Mutating a minibinder against ImpE

The target was ImpE, a protein of the avirulence locus from Enterobacterales, or possibly one domain of it: MNTTNLNELLKSSSLAEIQSDVIATLKAKPADTNARELLFKLYCLAGLWQKALLQLETLTKFAPDMTKQAELYKNLVLSETLREDVLAGKRDPGTLGNPLPEWAVLMQQANQHLHEGDYSQSEELREQALSQAPESAGENSSATPFSWIADSDSRIGPVCEFISAGGYRWVPFADVQLMTISKPKNITDLVWAPAQLTVNNKVWYGYIPARYPLSLDADNDTKLGLKTEWSQPADSLYIGSGRKMFITDQNEYALFDIEEFRFDVEKFGFDEQAN

The starting design was a helical minibinder of 94 residues: MTDEERFDAFLEIRNAPGGGDPEEKLEEAREIAADFSPEARALIDVLADQAEDLEEKVRAVANASLLILAEPDNFDDEDEFEAYLRRFRDAYES

Computed backbone of the complex, before any changes:
Amino acid sequence: MNTTNLNELLKSSSLAEIQSDVIATLKAKPADTNARELLFKLYCLAGLWQKALLQLETLTKFAPDMTKQAELYKNLVLSETLREDVLAGKRDPGTLGNPLPEWAVLMQQANQHLHEGDYSQSEELREQALSQAPESAGENSSATPFSWIADSDSRIGPVCEFISAGGYRWVPFADVQLMTISKPKNITDLVWAPAQLTVNNKVWYGYIPARYPLSLDADNDTKLGLKTEWSQPADSLYIGSGRKMFITDQNEYALFDIEEFRFDVEKFGFDEQAN
Amino acid sequence: MTDEERFDAFLEIRNAPGGGDPEEKLEEAREIAADFSPEARALIDVLADQAEDLEEKVRAVANASLLILAEPDNFDDEDEFEAYLRRFRDAYES
């Protein structure tokens, strides 16, 4: 089970078979910690956070030496439940280095109206927020320039979602100097992408949620982040399930398409003025 | 109480936002679990016995009860599930 490589999992036709095999293993051998850890990861892929937490708790009962690793996983799973509340406008996001700007508070209000089905008010507040959000010019690791970047999901837009120091945070793209995203190497990287953000000349290590919260009927391709399913409850409102997407004035990128986004910090720096 | 209502109740006990008296939470958790099968209750007791303090015991009882409520989805019948609970307890105690 733990020898299943990422390429085999990404053949979406095998996901249900792998889950069935793991469950059968655990029925016969409840103390199999490798199978228990794999089941935890499969529940995370399915977006079944409470079931994932239960497997994680069970894992530490049989393998106490994994308690520290389990705490990292627990913080990631709990951040997903906080994230759902933030995206529904029910809770303020955390921050990273800078306080939450007023336009992001308007985004939260717009998200609450969206969650309540008040689409006209949501569109109005979101338009106000976006008119106030600073541009985030830069270039990607393929040297393609852009004048702005946003998340393609209307609930998120001009902020980068980031999990760091046990918290789910919104980091305005306008505050980011460098964003680095690691290619997935393990199953959990399909759920939480290891990432680094440079904000206020400090490097922060953490994770970008690799997928939008899954719809109840998400298929295996959507769970694996191989595609995004979009719903459009109103003309300007796009709500994703599955693969996280970025949009710039130049192009659209899936989360794992580009490893680096470098922003124009020199427009504020003395080096550019000395030039 | 329905199983969904029990599940939600154990989530609240485990997550305890706003705090509360751990002895009262433990009594509440055991009352909700009283209708579980004897094997399920025995497993809950074994998993909770390792707790070092009362707050840890409350979480252990709640987590074990949530497991009892969630795991039957993976089984075709109750006898298979009860046999699994015995294997689980035997493995944990060995």
């Amino acid at each position: 089970m733990n020898t299943t490589n990422l390429n085999e999992l990404l053949k979406s036709s095998s996901l249900a078979e792998i889950q069935s095999d793991v469950i059968a293993t655990l029925k016969a051998k409840p103390a199999d910690t490798n199978a228990r850890e794999l089941l935890f990861k499969l529940y995370c892929l399915a977006g079944l956070w409470q079931k994932a937490l239960l497997q994680l708790e069970t894992l530490t009962k049989f393998a106490p030496d994994m308690t520290k690793q389990a705490e990292l996983y627990k913080n990631l799973v709990l951040s997903e439940t906080l994230r759902e509340d933030v995206l529904a406008g029910k809770r303020d996001p955390g921050t990273l280095g800078n306080p939450l700007p007023e336009w992001a508070v308007l985004m939260q209000q717009a998200n609450q109206h969206l969650h309540e089905g008040d689409y006209s008010q949501s569109e109005e507040l979101r338009e106000q927020a976006l008119s106030q959000a600073p541009e985030s010019a830069g270039e990607n690791s393929s040297a393609t320039p852009f004048s702005w970047i946003a998340d393609s999901d209307s609930r998120i837009g001009p902020v980068c979602e980031f999990i760091s120091a046990g918290g789910y945070r919104w980091v305005p793209f306008a505050d980011v100097q460098l964003m680095t995203i690691s290619k997935p190497k393990n199953i959990t990287d399909l759920v939480w992408a290891p990432a680094q953000l440079t904000v206020n000349n400090k490097v922060w290590y953490g994770y970008i949620p690799a997928r939008y919260p899954l719809s109840l009927d998400a298929d295996n391709d959507t769970k694996l982040g191989l595609k995004t399913e979009w719903s459009q409850p109103a003309d300007s409102l796009y709500i994703g399930s599955g693969r996280k997407m970025f949009i710039t004035d130049q192009n659209e990128y899936a989360l794992f398409d580009i490893e680096e986004f470098r922003f124009d910090v020199e427009k504020f720096g003395f080096d550019e003025q000395a030039n | 109480m329905t199983d969904e209502e029990r599940f939600d109740a154990f989530l609240e006990i485990r997550n305890a936002p706003g705090g509360g008296d751990p002895e009262e939470k433990l009594e509440e958790a055991r009352e909700i679990a009283a209708d579980f099968s004897p094997e399920a209750r025995a497993l809950i007791d074994v998993l909770a016995d390792q707790a070092e303090d009362l707050e840890e015991k409350v979480r252990a009882v709640a987590n074990a009860s949530l497991l009892i409520l969630a795991e039957p989805d993976n089984f075709d019948d109750e006898d298979e599930f009860e046999a699994y609970l015995r294997r689980f307890r035997d493995a944990y105690e060995s």

The site was a mostly helical surface of ImpE. It offered nonpolar side chains, including Ile23, Pro30, Leu54 and Phe62, among charged and polar ones such as Lys27, Arg36, Gln50 and Gln55. The binder met it mainly with helices 4 and 5 and the loop between them, while helix 1 reached target Gln50. All structures and changes in binding described here were predicted by computation, and none was observed in an experiment. Each mutant was made from, and compared with, the best design so far, called the incumbent.

The first mutant, Phe75Val + Tyr84Met, ranked far lower than the starting design. The binder's loop residue Phe75 had rested against target Lys27, and Tyr84 in helix 5 against target Lys27 and Pro30. Without the two rings, the binder could not be placed reliably. Flat rings may suit the hydrocarbon parts of lysine and proline, but the two mutations' effects could not be separated.

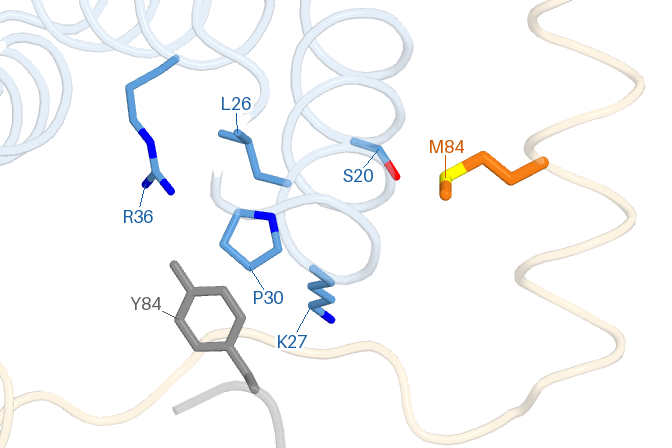
Tyr84Met, overlaid on the earlier pose near target Lys27, Pro30 and Arg36, with the old side chain gray, the new one orange and target residues blue. These views use one predicted model apiece and draw its polar contacts as dashes; the discussion ignores those that don't recur across predictions.

Leu67Val, in helix 4, also ranked far lower. Leucine had only grazed target Leu54, Gln55 and Thr58, and valine no longer reached Gln55. Elsewhere, binder Leu47 left target Lys61, and binder Asn74 lost its hydrogen bond to target Tyr43. Valine branches close to the backbone and is less suited to helices, so it may have unsettled its surroundings.

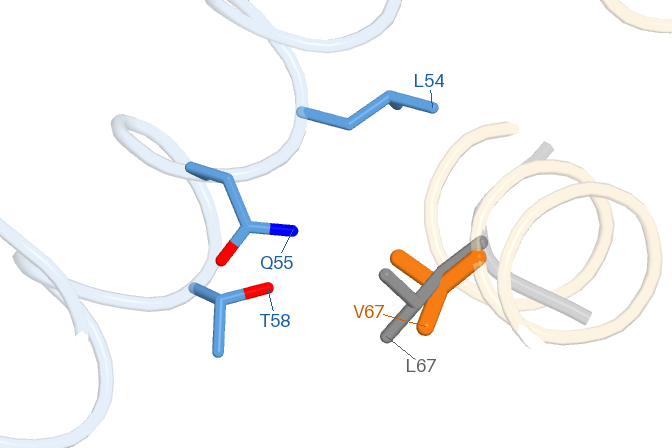
Leu67Val beside target Leu54, Gln55 and Thr58.

With Asn74Trp, at the end of helix 4, the design ranked higher and became the incumbent. Asparagine had packed against target Ile23, whereas tryptophan spread across Ile23, Leu26, Lys27 and Leu39 and kept the backbone hydrogen bond to Lys27. The bond to target Tyr43 disappeared, as did salt bridges from binder Asp73 and Glu80 to target Lys51 and Lys27. Covering that greasy patch apparently outweighed these losses.

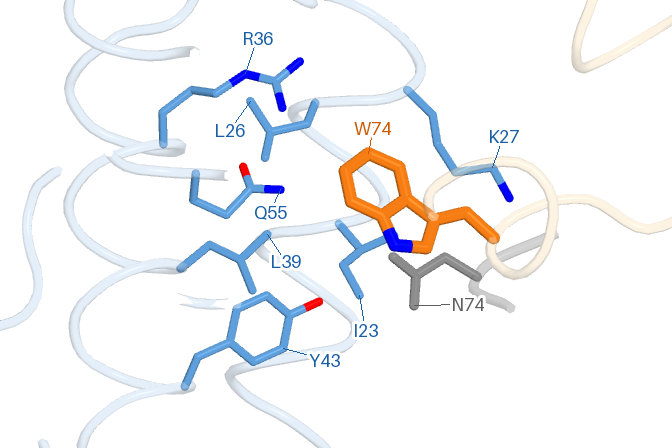
Asn74Trp among target Ile23, Leu26, Lys27, Leu39 and Tyr43.

Leu11Phe + Glu71Met ranked lower than this new incumbent. In helix 1, phenylalanine lay against target Gln50 just as leucine had. In helix 4, Glu71 had been making a salt bridge to target Arg36 and a hydrogen bond to Gln55, and methionine found no lasting partner. Binder Tyr84 also lost a hydrogen bond to target Arg36. Removing the carboxylate seemed the likelier cause, though it was not tested alone.

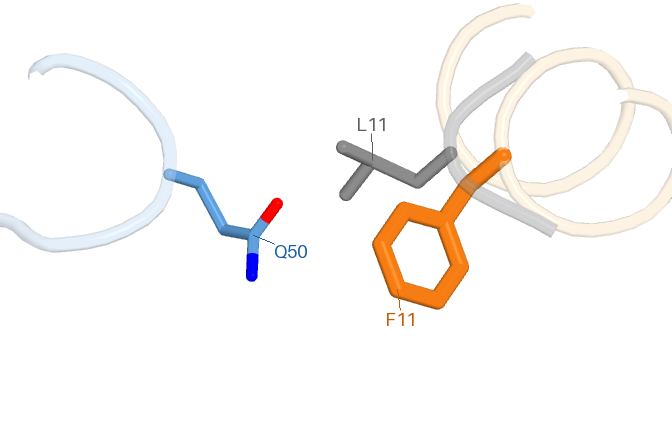
Leu11Phe beside target Gln50.

Next came Phe7Trp + Phe88Leu, which ranked higher, so both mutations joined Trp74 in the incumbent. In helix 1, Phe7 had made no persistent contact, but the larger tryptophan reached target Gln50 and Leu54. In helix 5, Leu88 kept the contacts with target Pro30 and Phe62 while giving up Thr58. Binder Trp74 also gained a hydrogen bond to target Tyr43. The added packing from helix 1 may have helped, but neither mutation could be credited separately.

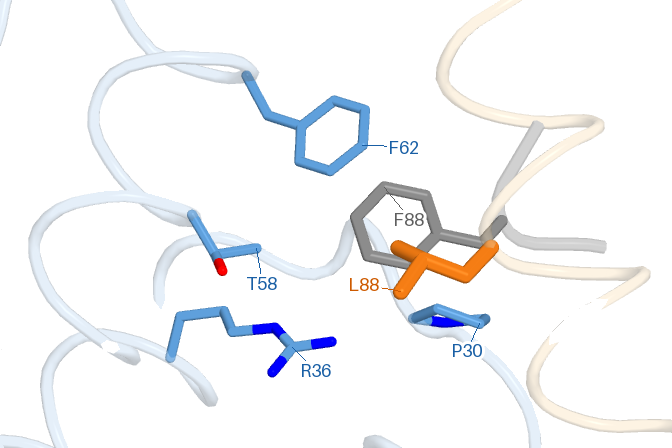
Phe88Leu near target Pro30, Thr58 and Phe62.

Leu67Gln + Leu88Val ranked far lower. Glutamine brushed target Leu54 and Thr58 much as Leu67 had, while Val88 held target Pro30 but fell short of Phe62. The shorter reach at 88, a polar group in a formerly nonpolar spot at 67, or both could have been responsible.

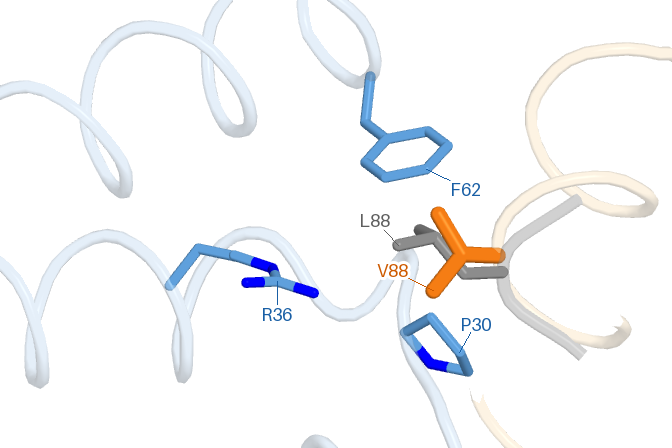
Leu88Val near target Pro30, Arg36 and Phe62.

Trp74Phe sent the design far lower in the ranking. Phenylalanine retained none of tryptophan's steady contacts, and the binder shifted on the target, with its Trp7 leaving target Gln50 and its Asn63 leaving target Glu57. An aromatic ring alone seemed insufficient, perhaps because the site favored both the breadth of the indole and its hydrogen-bonding NH.

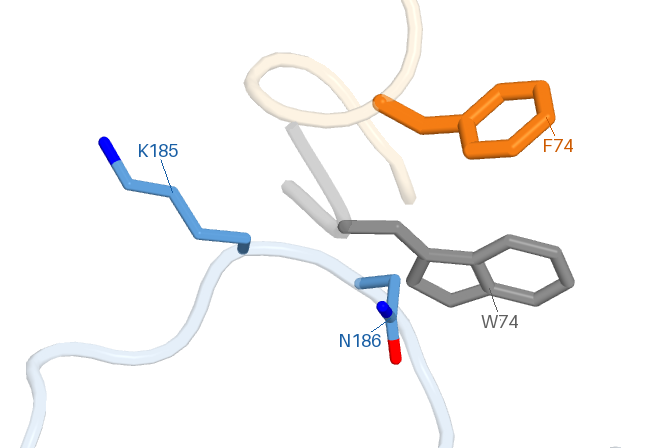
Trp74Phe near target Lys185 and Asn186, with the old binder overlaid on the new pose.

Leu88Asn likewise ranked far lower. Leucine had nestled against target Pro30 and Phe62, and with asparagine no dependable arrangement of the complex emerged. Because the two side chains are similar in size, the result suggested that a polar amide was a poor match for this nonpolar surface.

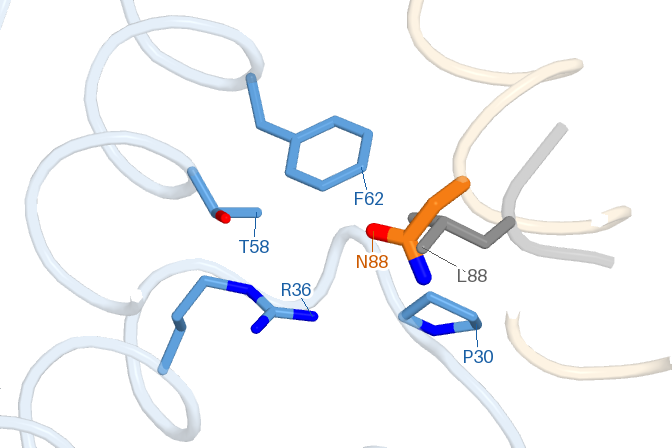
Leu88Asn with target Pro30, Thr58 and Phe62.

A far lower rank followed Phe75Met, too. The loop's ring had lain against target Lys27, and with methionine the binder's position became uncertain. Methionine is hydrophobic but flexible, so the ring's rigid shape may have mattered, either against the lysine or in supporting the loop beside binder Trp74.

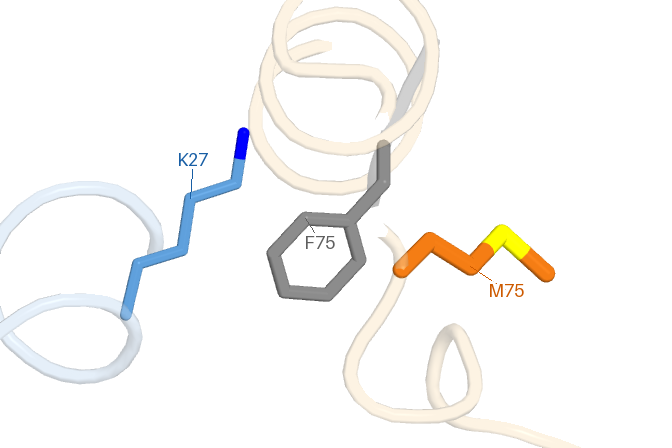
Phe75Met beside target Lys27, overlaid on the earlier pose.

Glu71Arg + Phe75Tyr ranked far lower than the incumbent. Arginine lost glutamate's links to target Arg36 and Gln55, plausibly because it brought positive charge toward another arginine. Tyrosine still leaned on target Lys27, although a cost from its hydroxyl could not be excluded. A restored salt bridge from binder Glu80 to that lysine did not compensate.

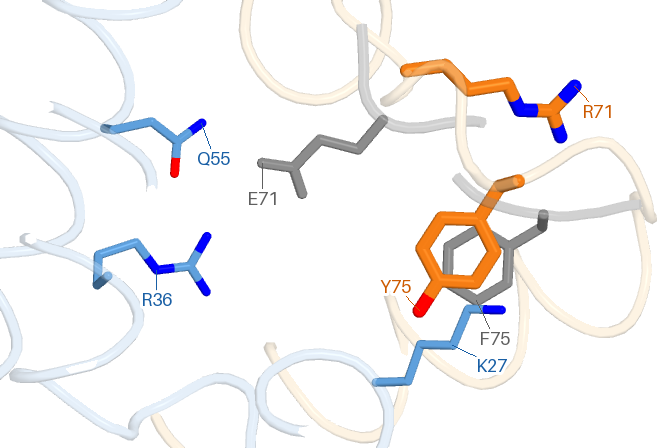
Glu71Arg + Phe75Tyr with target Lys27, Arg36 and Gln55.

The mutant Arg14Phe + Ala91Arg ranked lower. In helix 1, Arg14 had hydrogen-bonded to target Gln50, and phenylalanine made no stable contact in its place. In helix 5, Arg91 kept alanine's contact with target Phe62 and added Ala31. The lost hydrogen bond may have been worth more than the extra packing.

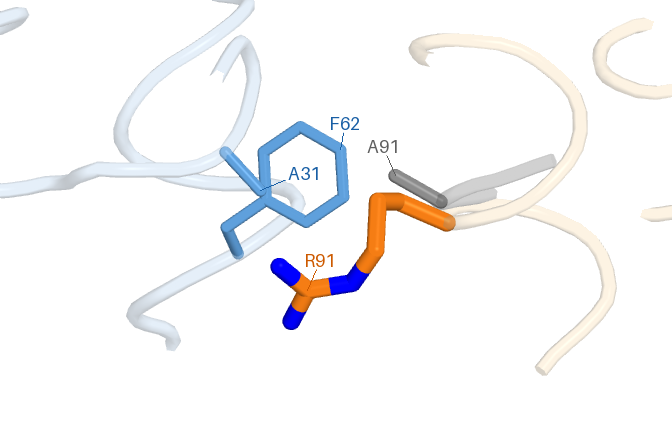
Ala91Arg beside target Ala31 and Phe62.

For Trp74Leu + Phe75Tyr, the rank was far lower. Leucine touched only target Ile23, surrendering the rest of tryptophan's patch and its hydrogen bonds. Tyr75 stayed on target Lys27 and also reached Ile23, while binder Tyr84 traded target Lys27 for Leu26. The result fitted a preference for the indole at 74, though tyrosine may have shared the blame.

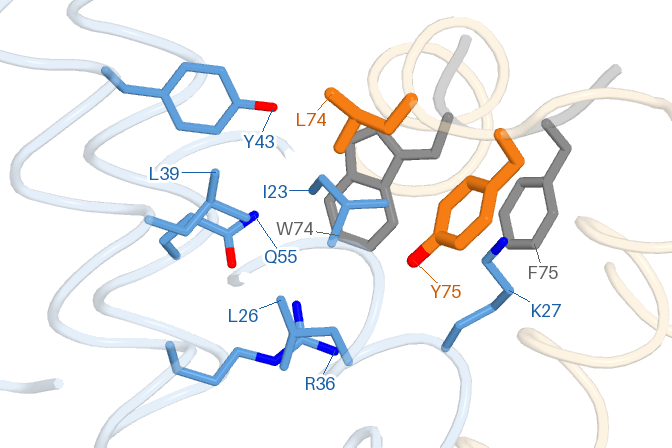
Trp74Leu + Phe75Tyr among target Ile23, Leu26, Lys27, Leu39 and Tyr43.

Glu71Pro + Leu88Asn ranked far lower as well. The incumbent's Glu71 had engaged target Arg36 and Gln55, and its Leu88 target Pro30 and Phe62, but this mutant gave no trustworthy bound structure. Proline could have distorted helix 4, yet Leu88Asn alone had already produced the same kind of result.

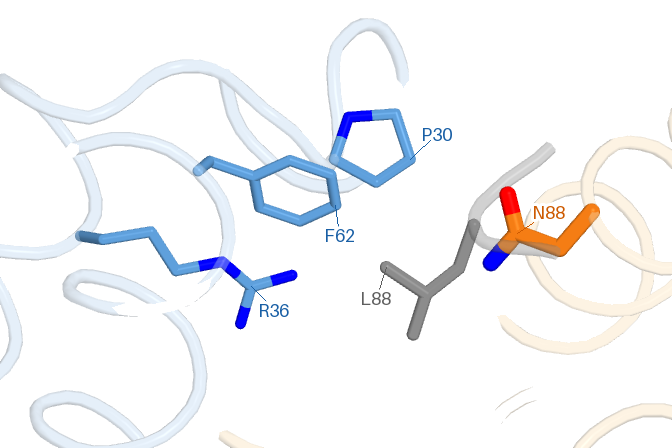
Leu88Asn near target Pro30, Arg36 and Phe62, overlaid on the earlier pose.

Ala70Lys, in helix 4, ranked lower. Alanine had sat at the fringe of target Lys51 and Leu54, whereas lysine pressed against Lys51. The added contact brought like charges together, which probably worked against it.

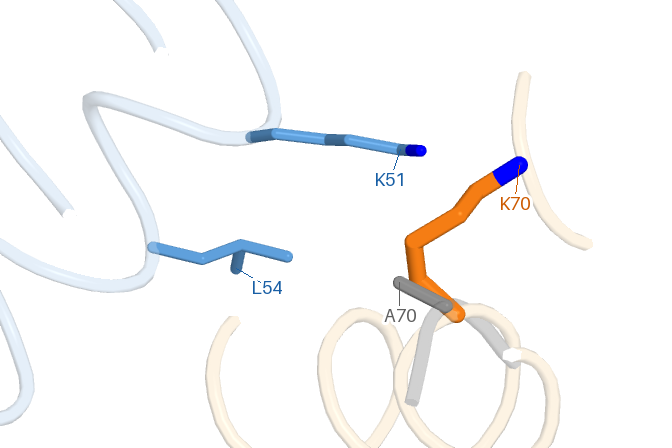
Ala70Lys beside target Lys51 and Leu54.

The best design overall carried Phe7Trp + Asn74Trp + Phe88Leu. It ranked far higher than the start, and its interface was predicted with confidence. Its sequence was: MTDEERWDAFLEIRNAPGGGDPEEKLEEAREIAADFSPEARALIDVLADQAEDLEEKVRAVANASLLILAEPDWFDDEDEFEAYLRRLRDAYES

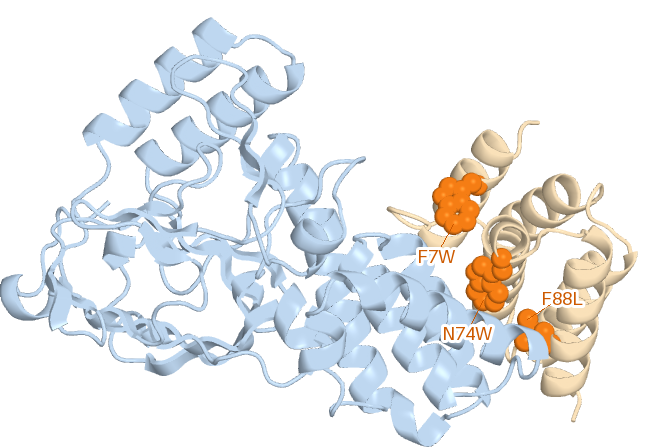
The whole final complex, with the target pale blue, the binder pale orange and the side chains that differ from the start as orange spheres.

What, then, did ImpE want from a binder? The predictions favored tryptophan at binder position 74, covering target Ile23, Leu26, Lys27 and Leu39, with phenylalanine beside it at 75. They favored a nonpolar side chain at 88, such as leucine, long enough to span target Pro30 and Phe62. On the less direct evidence of paired mutations, they also favored tryptophan at 7 against target Gln50 and Leu54, glutamate at 71 facing target Arg36 and Gln55, and arginine at 14 bonding to target Gln50. The changes to avoid, by these predictions, were smaller nonpolar residues at 74, loss of the ring at 75, a polar amide at 88, valine in place of leucine at 67, and positive charge at 70 or, probably, 71.